Interviewer: The target is the HTH La-type RNA-binding domain of the Saccharomyces cerevisiae RNA-binding protein SRO9.

Its sequence is: VQPVLMAINNIARQIEYYFSEENLTVDNYLRSKLSKDGFAPLSLISKFYRVVNMSFGGDTNLILAALREIVANEAATVNVAEGTLAAKEGDNVTGEA

The starting minibinder is: NLSEELDKEMEKDMKIMAETIIANVDKPLDTLIDYAFGLLEISKTAKSSKLAKIAAEAFALVIELFKASDDEKEELKKKILEVVNQ

Folding the sequences together gives this model.
């Protein structure tokens, strides 16, 4: 396994954590940065300390690869649109199932 | 003045980050470390020496808060709020 592939996976999971219900329920700062539709700028998230560390100091190619992994993964809990990120509406356990 | 507008936004961010840290220090919230280092980054990038000094002091107090015993935490939370709101 290549360190780059591990980094991409780690970044994707970290981004999913930020937008998880566990975090968003109590994370007043991230909520304060959300648009009306619930999206945060990628430029904000890419500067978070953990993201910078996981991307070897903020390598934008790695961060973009992680976003592609999120988009490609049907189990992902984050929507990616136009350089912004939001929690998916259907990520709670109280869905119709 | 663009520089003044950037500092005003940093000051707003600093206050909300500190409040988020204080509100959640008793729970394992992974993002608190991102916000602690956000304060440090403000201390390095703010154009106003007043804002930079406040952010540095807030960062130092937040680090002490993370280390604090339960009975020390309430006083540290009060100090952090006083510092970021001066």
């Amino acid at each position: 396994v290549q360190p780059v592939l591990m980094a991409i996976n780690n970044i994707a999971r970290q981004i999913e954590y930020y937008f998880s219900e566990e975090n968003l329920t109590v994370d007043n700062y991230l909520r304060s940065k959300l648009s009306k539709d619930g999206f945060a700028p990628l430029s904000l998230i890419s500067k978070f300390y953990r993201v910078v560390n996981m991307s070897f100091g903020g390598d934008t190619n790695l961060i973009l690869a992680a976003l592609r992994e999120i988009v490609a993964n049907e189990a992902a809990t984050v929507n990616v649109a136009e350089g912004t990120l939001a929690a998916k509406e259907g990520d709670n356990v109280t869905g119709e199932a | 003045n663009l520089s003044e507008e950037l500092d005003k936004e940093m000051e707003k961010d600093m206050k909300i980050m500190a409040e988020t840290i204080i509100a959640n220090v008793d729970k394992p919230l992974d993002t608190l470390i991102d916000y602690a280092f956000g304060l440090l980054e403000i201390s390095k990038t703010a154009k106003s020496s007043k804002l930079a000094k406040i952010a540095a002091e807030a960062f130092a107090l937040v680090i002490e808060l993370f280390k604090a015993s339960d009975d020390e935490k309430e006083e540290l939370k009060k100090k952090i709020l006083e510092v970021v709101n001066q």

Designer: Every structure and binding outcome discussed here is a computed prediction, not a measurement.

Interviewer: Does binding get worse or better with the binder mutations Leu2Pro/Ile16Glu/Thr20Tyr/Thr31Arg?

Designer: Far worse, by prediction, and no reliable binding pose emerges. The binder's Ile16 originally rests against target Tyr29 and Ser32, Thr20 hydrogen-bonds to the target's backbone, and Thr31 lies against target Tyr17 and Tyr18 while bonding to Asn23. Charge and bulk may disrupt these close fits. The starting design remains the reference, the one to beat.

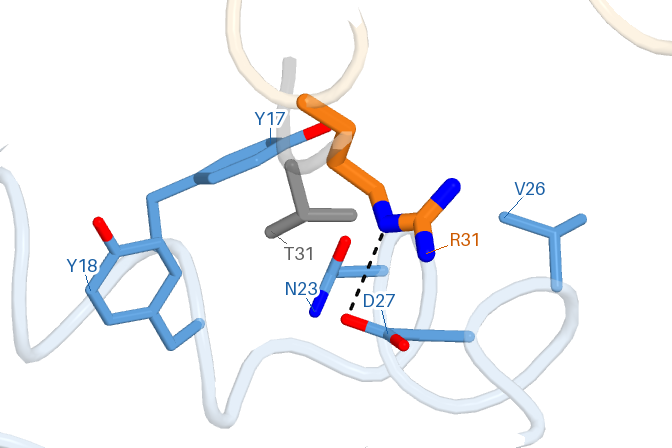
Thr31Arg near target Tyr17, Tyr18 and Asn23, with the old side chain gray, the new one orange and target residues blue. Dashes in these pictures mark polar contacts in a single prediction; the discussion ignores those that don't recur across predictions.

Interviewer: Would Ile16Asp/Leu29Pro/Thr31Arg/Lys67Tyr count as affinity-maturing?

Designer: No, predicted affinity erodes sharply, with no credible complex. Charges again replace the binder's Ile16 and Thr31, both of which lean on target tyrosines. That is a plausible cause, though the binder's loop also changes beside target Asn23 and Val26.

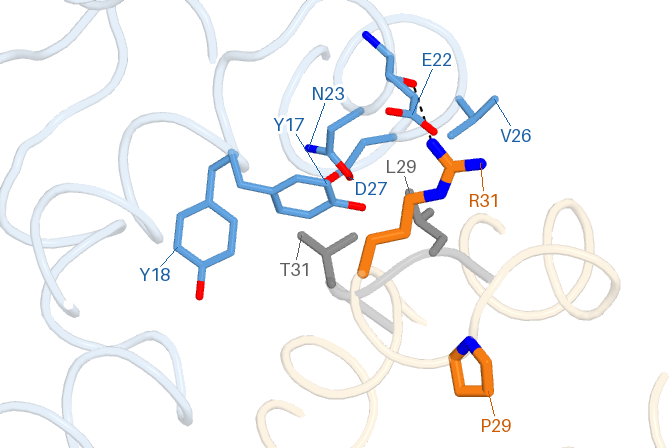
Thr31Arg and Leu29Pro with target Tyr17, Tyr18, Asn23 and Val26.

Interviewer: Should Leu29Pro/Asp30Glu/Thr31Val/Glu72Lys go into affinity maturation?

Designer: Yes, it slightly boosts predicted binding and becomes the reference. At the start of the binder's second helix, Glu30 keeps the salt bridge to target Arg50, and its longer side chain now packs against that arginine too. Val31 gives up threonine's hydrogen bond to target Asn23 but nestles among Tyr17, Tyr18, Asn23 and Asp27. Both gain backbone hydrogen bonds to target Tyr17.

The binder's Pro29 keeps contact with target Val26 but not Asn23, its Asn24 stops packing against that valine, and Lys72 is off the interface. No single mutation can take the credit.

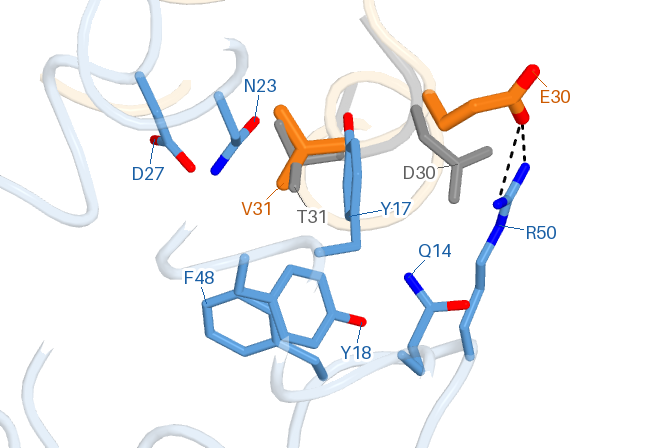
Thr31Val and Asp30Glu with target Tyr17, Tyr18, Asn23 and Arg50.

Interviewer: Would Ile16His/Met17Trp/Asn24Leu/Tyr35Asp hurt how the binder sticks?

Designer: Yes, it's predicted to hurt badly, leaving no dependable pose. The binder's Tyr35 normally hydrogen-bonds to target Asp27 and lies against Tyr29 and Phe48. Aspartate removes the ring and would put one acid near another. Leucine at binder position 24 also lacks the amide suited to bonding with the target's Val26 backbone.

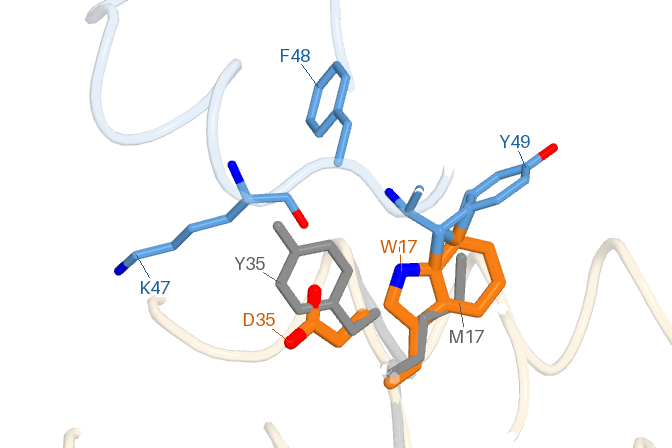
Tyr35Asp and Met17Trp in overlaid binders, with target Lys47, Phe48 and Tyr49.

Interviewer: If Asp13Ile/Thr20Lys/Val31Tyr/Ile33Glu were built, would it beat the reference?

Designer: Probably not; it is expected to fall far short, and its placement is uncertain. Isoleucine cannot keep the salt bridge from binder Asp13 to target Lys33. Lysine and tyrosine may also be too large for the spaces that the binder's Thr20 and Val31 fill.

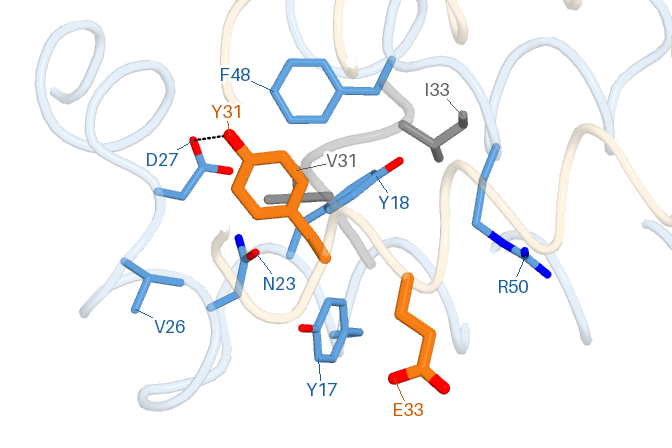
Val31Tyr and Ile33Glu with target Tyr17, Tyr18 and Arg50.

Interviewer: Is binding better or worse with Glu9Trp/Thr20Leu/Pro29Trp?

Designer: Much worse in the prediction, with no convincing docking. The binder's Glu9 only grazes target Lys33, so I suspect the other positions more. Leucine has no hydroxyl to bond with the target's Tyr29 backbone, and tryptophan adds considerable bulk where binder Pro29 meets target Val26.

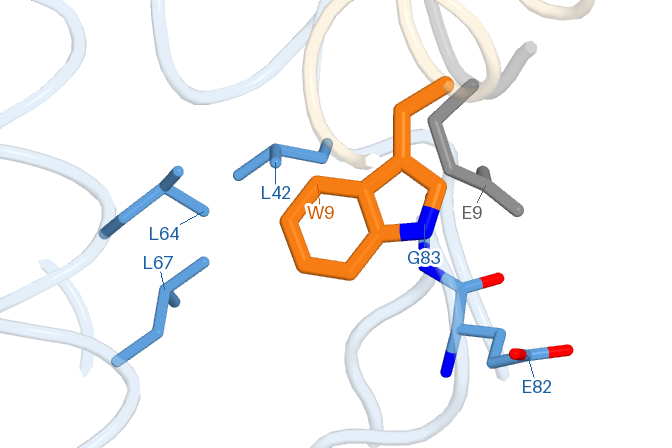
Glu9Trp in overlaid binders, with target Leu42, Leu64 and Leu67.

Interviewer: Does Pro28Leu/Asp71Glu mature affinity?

Designer: Yes, predicted affinity improves, and this becomes the reference. Neither position, one in a loop and one in the fourth helix, makes lasting contact with the target before or after. The binder's Ile33 gains packing against target Tyr49, perhaps through a small shift in the fold, but the contacts offer no direct explanation.

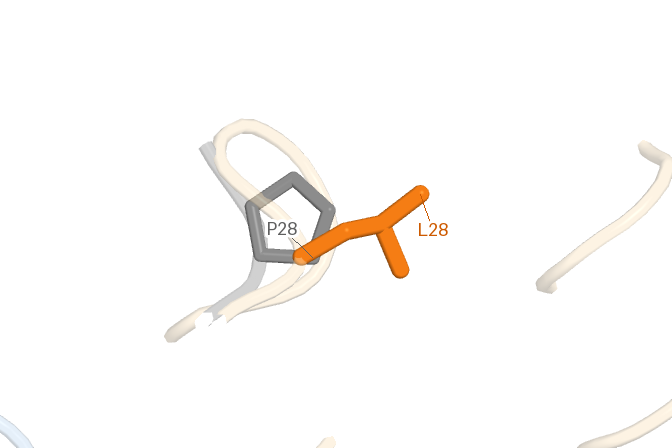
Pro28Leu, with no target residue close enough to draw.

Interviewer: Does Asp13Asn/Val31Tyr/Asp34Trp/Tyr35His belong in a maturation round?

Designer: No, it severely undermines modelled binding, and no trustworthy pose remains. The binder's Asp34 hydrogen-bonds to target Tyr18 and to the backbone of Tyr49 and Arg50. A compact carboxylate suits that cluster of donors, and tryptophan cannot imitate it. Asparagine at binder position 13 also removes the charge that pairs with target Lys33.

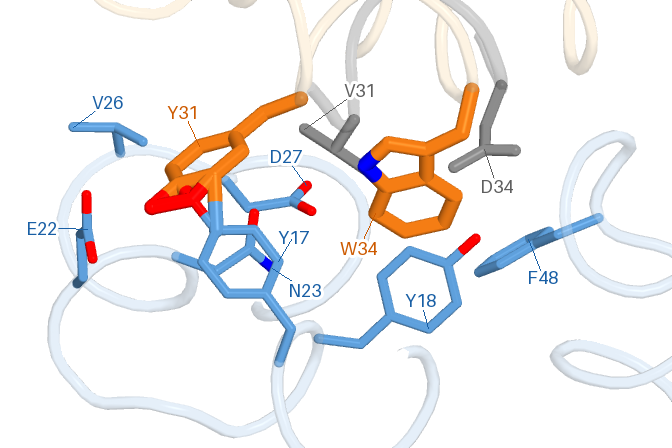
Asp34Trp and Val31Tyr with target Tyr17, Tyr18 and Phe48.

Interviewer: Would Thr20Tyr/Glu30Asp weaken the binder's hold?

Designer: Yes, it's predicted to weaken it greatly. The binder's Tyr20 lies against target Val26 and Asp27 but loses threonine's bond to the target's Tyr29 backbone. Nearby, binder Asn24 loses its bond to target Val26, and binder Ile16 shifts from target Ser32 to Asn28.

The binder's Asp30 still reaches target Gln14 and Arg50, but the backbone bonds from positions 30 and 31 to target Tyr17 disappear. The bulky ring, the shorter acid or both may unseat the helices.

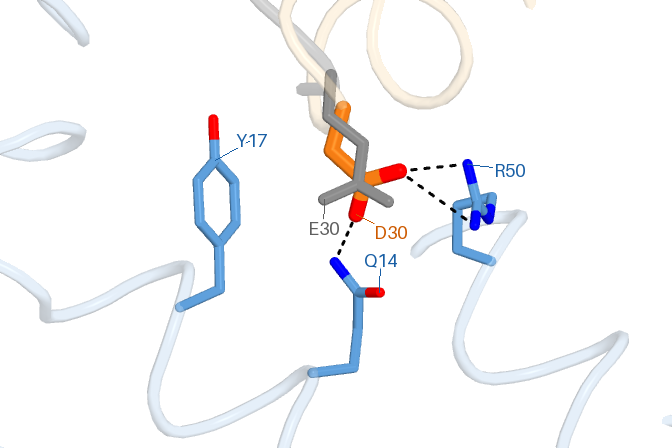
Glu30Asp with target Gln14, Tyr17 and Arg50.

Interviewer: Would Asn24Leu/Pro29Met/Tyr35Met/Phe37Val outperform the reference?

Designer: Probably not; computed binding is far poorer, with no settled pose. The binder gives up the Tyr35 ring beside target Tyr29 and Phe48, and the Phe37 ring against target Tyr49. The new side chains also cannot replace the hydrogen bonds to target Asp27 and Val26. Hydrophobic character alone seems insufficient here.

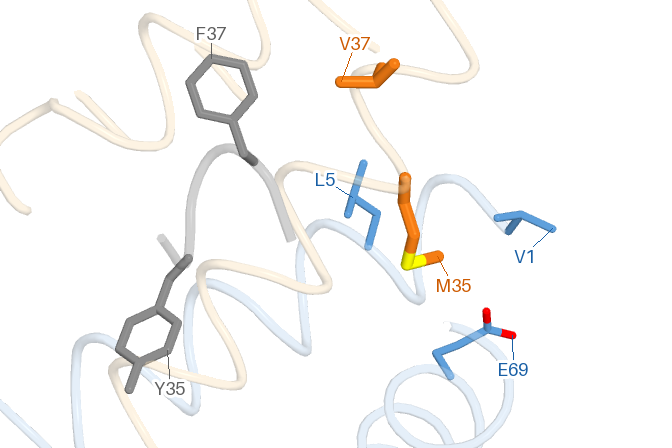
Tyr35Met and Phe37Val in overlaid binders, with target Val1, Leu5 and Glu69.

Interviewer: Which way does binding go with Asp13Glu/Ile16Phe/Asn24Met/Asp34Val?

Designer: It is predicted to get far worse, and the binder cannot be placed reliably. Valine is close to the binder's Asp34 in size but cannot make its hydrogen bonds, which hints that polarity matters there. The accompanying mutations in the first helix could contribute as well.

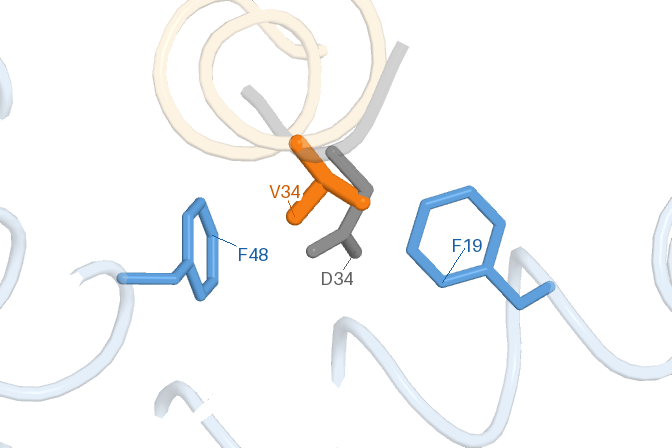
Asp34Val in overlaid binders, with target Phe19 and Phe48.

Interviewer: Would you call Pro29Ile/Glu30Ser affinity-maturing?

Designer: No, it erodes predicted affinity. The binder's Ser30 hydrogen-bonds to target Gln14 and Arg50 but cannot form glutamate's salt bridge, and Ile29 only brushes the target. The binder's Val31 also loses its hold on target Tyr17 and Asn23. The hydrogen bonds apparently do not make up for the lost charge and packing.

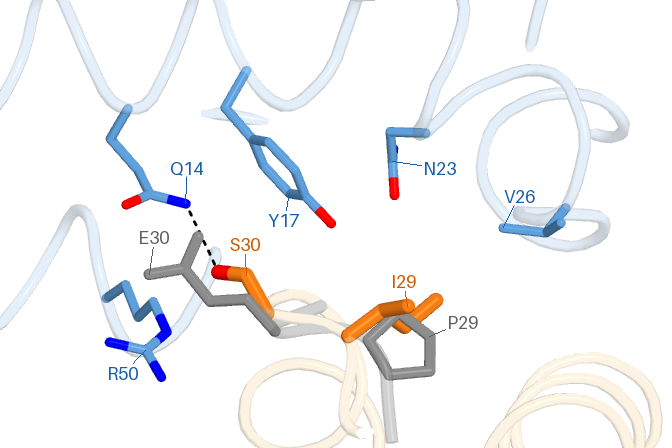
Glu30Ser and Pro29Ile with target Gln14, Tyr17, Val26 and Arg50.

Interviewer: Should Glu9Gln/Met10Gly/Ser69Pro be carried into maturation?

Designer: Yes, it boosts predicted binding and becomes the reference. The binder's Gln9 skims target Lys33 just as glutamate does, while positions 10 and 69 stay out of regular contact. The contacts don't explain this gain.

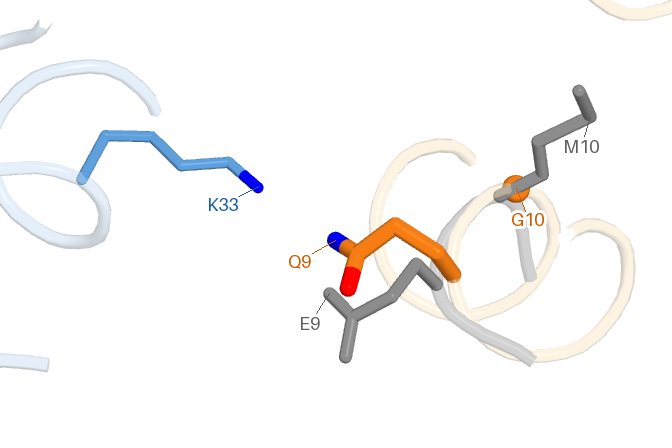
Glu9Gln and Met10Gly with target Lys33.

Interviewer: Would Met17Tyr/Asn24Leu harm binding?

Designer: Yes, the predicted harm is large, with no well-defined complex. The binder's flexible Met17 rests on target Tyr29, where a rigid ring may fit poorly. Its Asn24 both touches target Val26 and bonds to that residue's backbone, and a leucine side chain could supply only the packing. Either mutation may be responsible.

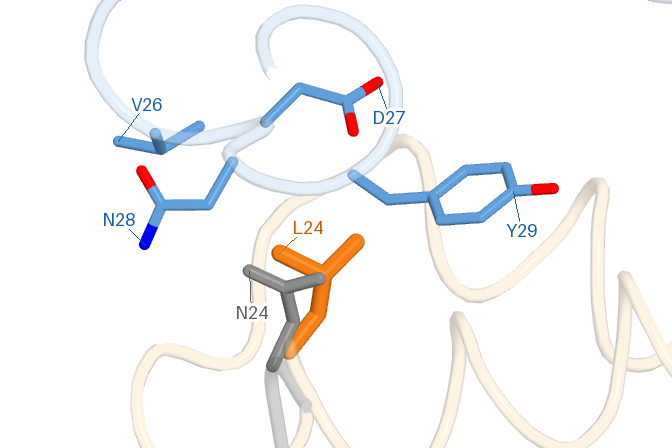
Asn24Leu in overlaid binders, with target Val26, Asp27, Asn28 and Tyr29.

Interviewer: Assuming Val31Thr/Leu39Ile were built, would it beat the reference?

Designer: Probably not; it falls far short in the prediction. The binder's Thr31 regains its bond to target Asn23, and Tyr35 gains one to the target's Leu30 backbone. But binder positions 30 and 31 lose their backbone bonds to target Tyr17, and Pro29 leaves target Val26. This suggests that valine seats the helix better, although Leu39Ile, off the interface, might disturb the binder's own packing.

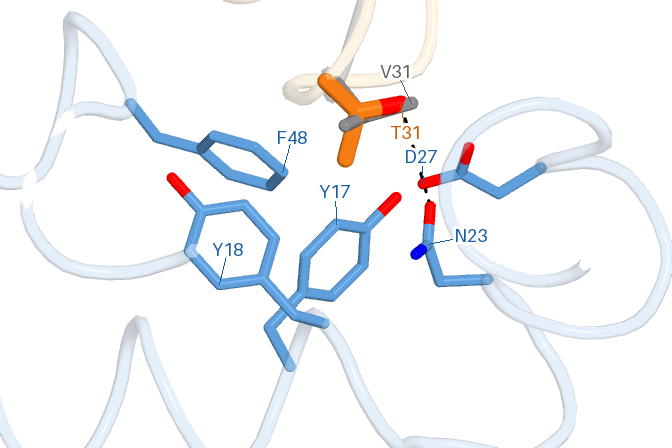
Val31Thr with target Tyr17, Tyr18, Asn23 and Asp27.

Interviewer: Does Thr20Tyr/Val31Arg/Phe37Glu make binding worse or better?

Designer: Far worse, as modelled, and no clear pose survives. A long, charged arginine replaces the binder's snug Val31, and an acid replaces the ring lying on target Tyr49. Both seem poor matches for these aromatic surfaces, and the binder again loses its small, hydrogen-bonding Thr20.

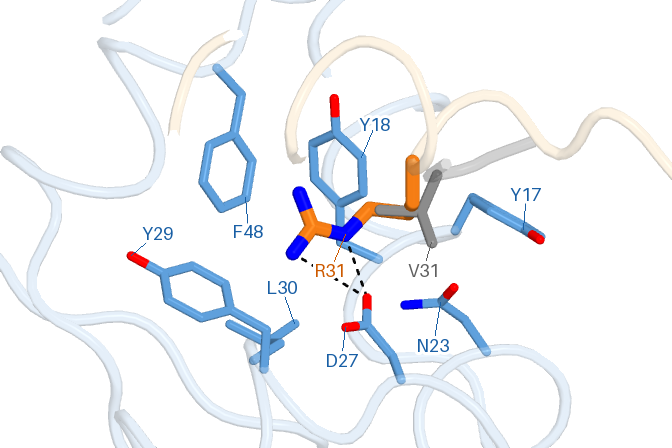
Val31Arg with target Tyr17, Tyr18, Asp27 and Phe48.

Interviewer: Is Thr20Gln/Asp34Gln/Tyr35Val an affinity-maturing change?

Designer: No, expected affinity drops steeply, and the docking is unreliable. Glutamine can hydrogen-bond, but it is longer than the binder's Thr20 and Asp34, so it may miss their partners on the target's backbone. Valine also removes the ring and hydroxyl with which binder Tyr35 engages target Asp27 and its neighbours.

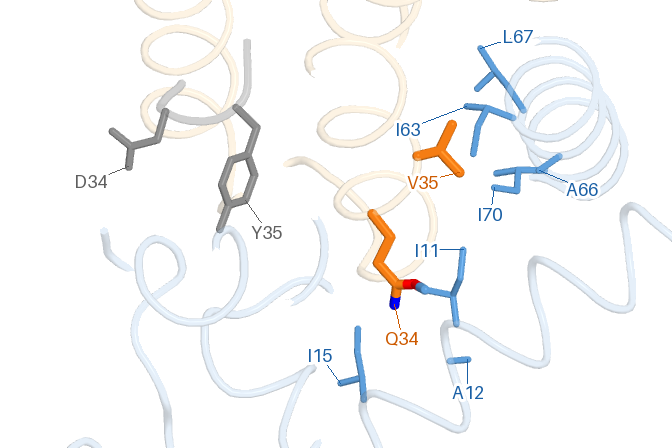
Asp34Gln and Tyr35Val in overlaid binders, with target Ile11, Ile15, Ile63 and Leu67.

Interviewer: Which design comes out best overall?

Designer: The one combining Leu29Pro/Asp30Glu/Thr31Val/Glu72Lys, Pro28Leu/Asp71Glu and Glu9Gln/Met10Gly/Ser69Pro. It is predicted to bind far better than the start, with a confidently modelled interface.

Its sequence is: NLSEELDKQGEKDMKIMAETIIANVDKLPEVLIDYAFGLLEISKTAKSSKLAKIAAEAFALVIELFKAPDEKKEELKKKILEVVNQ

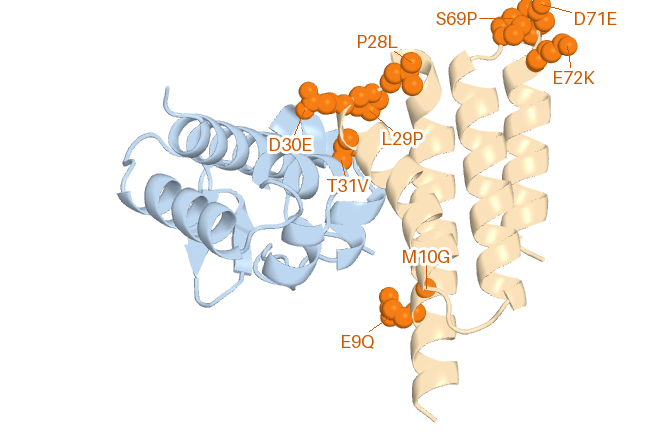
The whole final complex, with the target pale blue, the binder pale orange and side chains that differ from the start as orange spheres.

Interviewer: So what does this target want from a binder?

Designer: On the binder's second helix, the predictions favor glutamate at 30 for target Arg50 and Gln14, a compact valine at 31 against target Tyr17 and Tyr18, and aspartate at 34 for target Tyr18 and the Tyr49 and Arg50 backbone. They favor keeping tyrosine at 35 for target Asp27, Tyr29 and Phe48, with the binder's nonpolar Ile33 and Phe37 covering target Arg50 and Tyr49.

On the first helix, they favor an acid at 13 for target Lys33, nonpolar side chains at 16 and 17 around target Tyr29, and the small, polar Thr20 and Asn24 to bond with the target's backbone. In the following loop, proline at 29 sits against target Val26.

They disfavor bulk at 20 or 31, charge at 16 or 31, and losing the hydrogen bonds at 24, 34 or 35. Because the mutations come in groups, each of these preferences is an inference. The predicted gains come from modest changes at the start of the second helix and from positions with little or no target contact, with the other interface side chains left in place.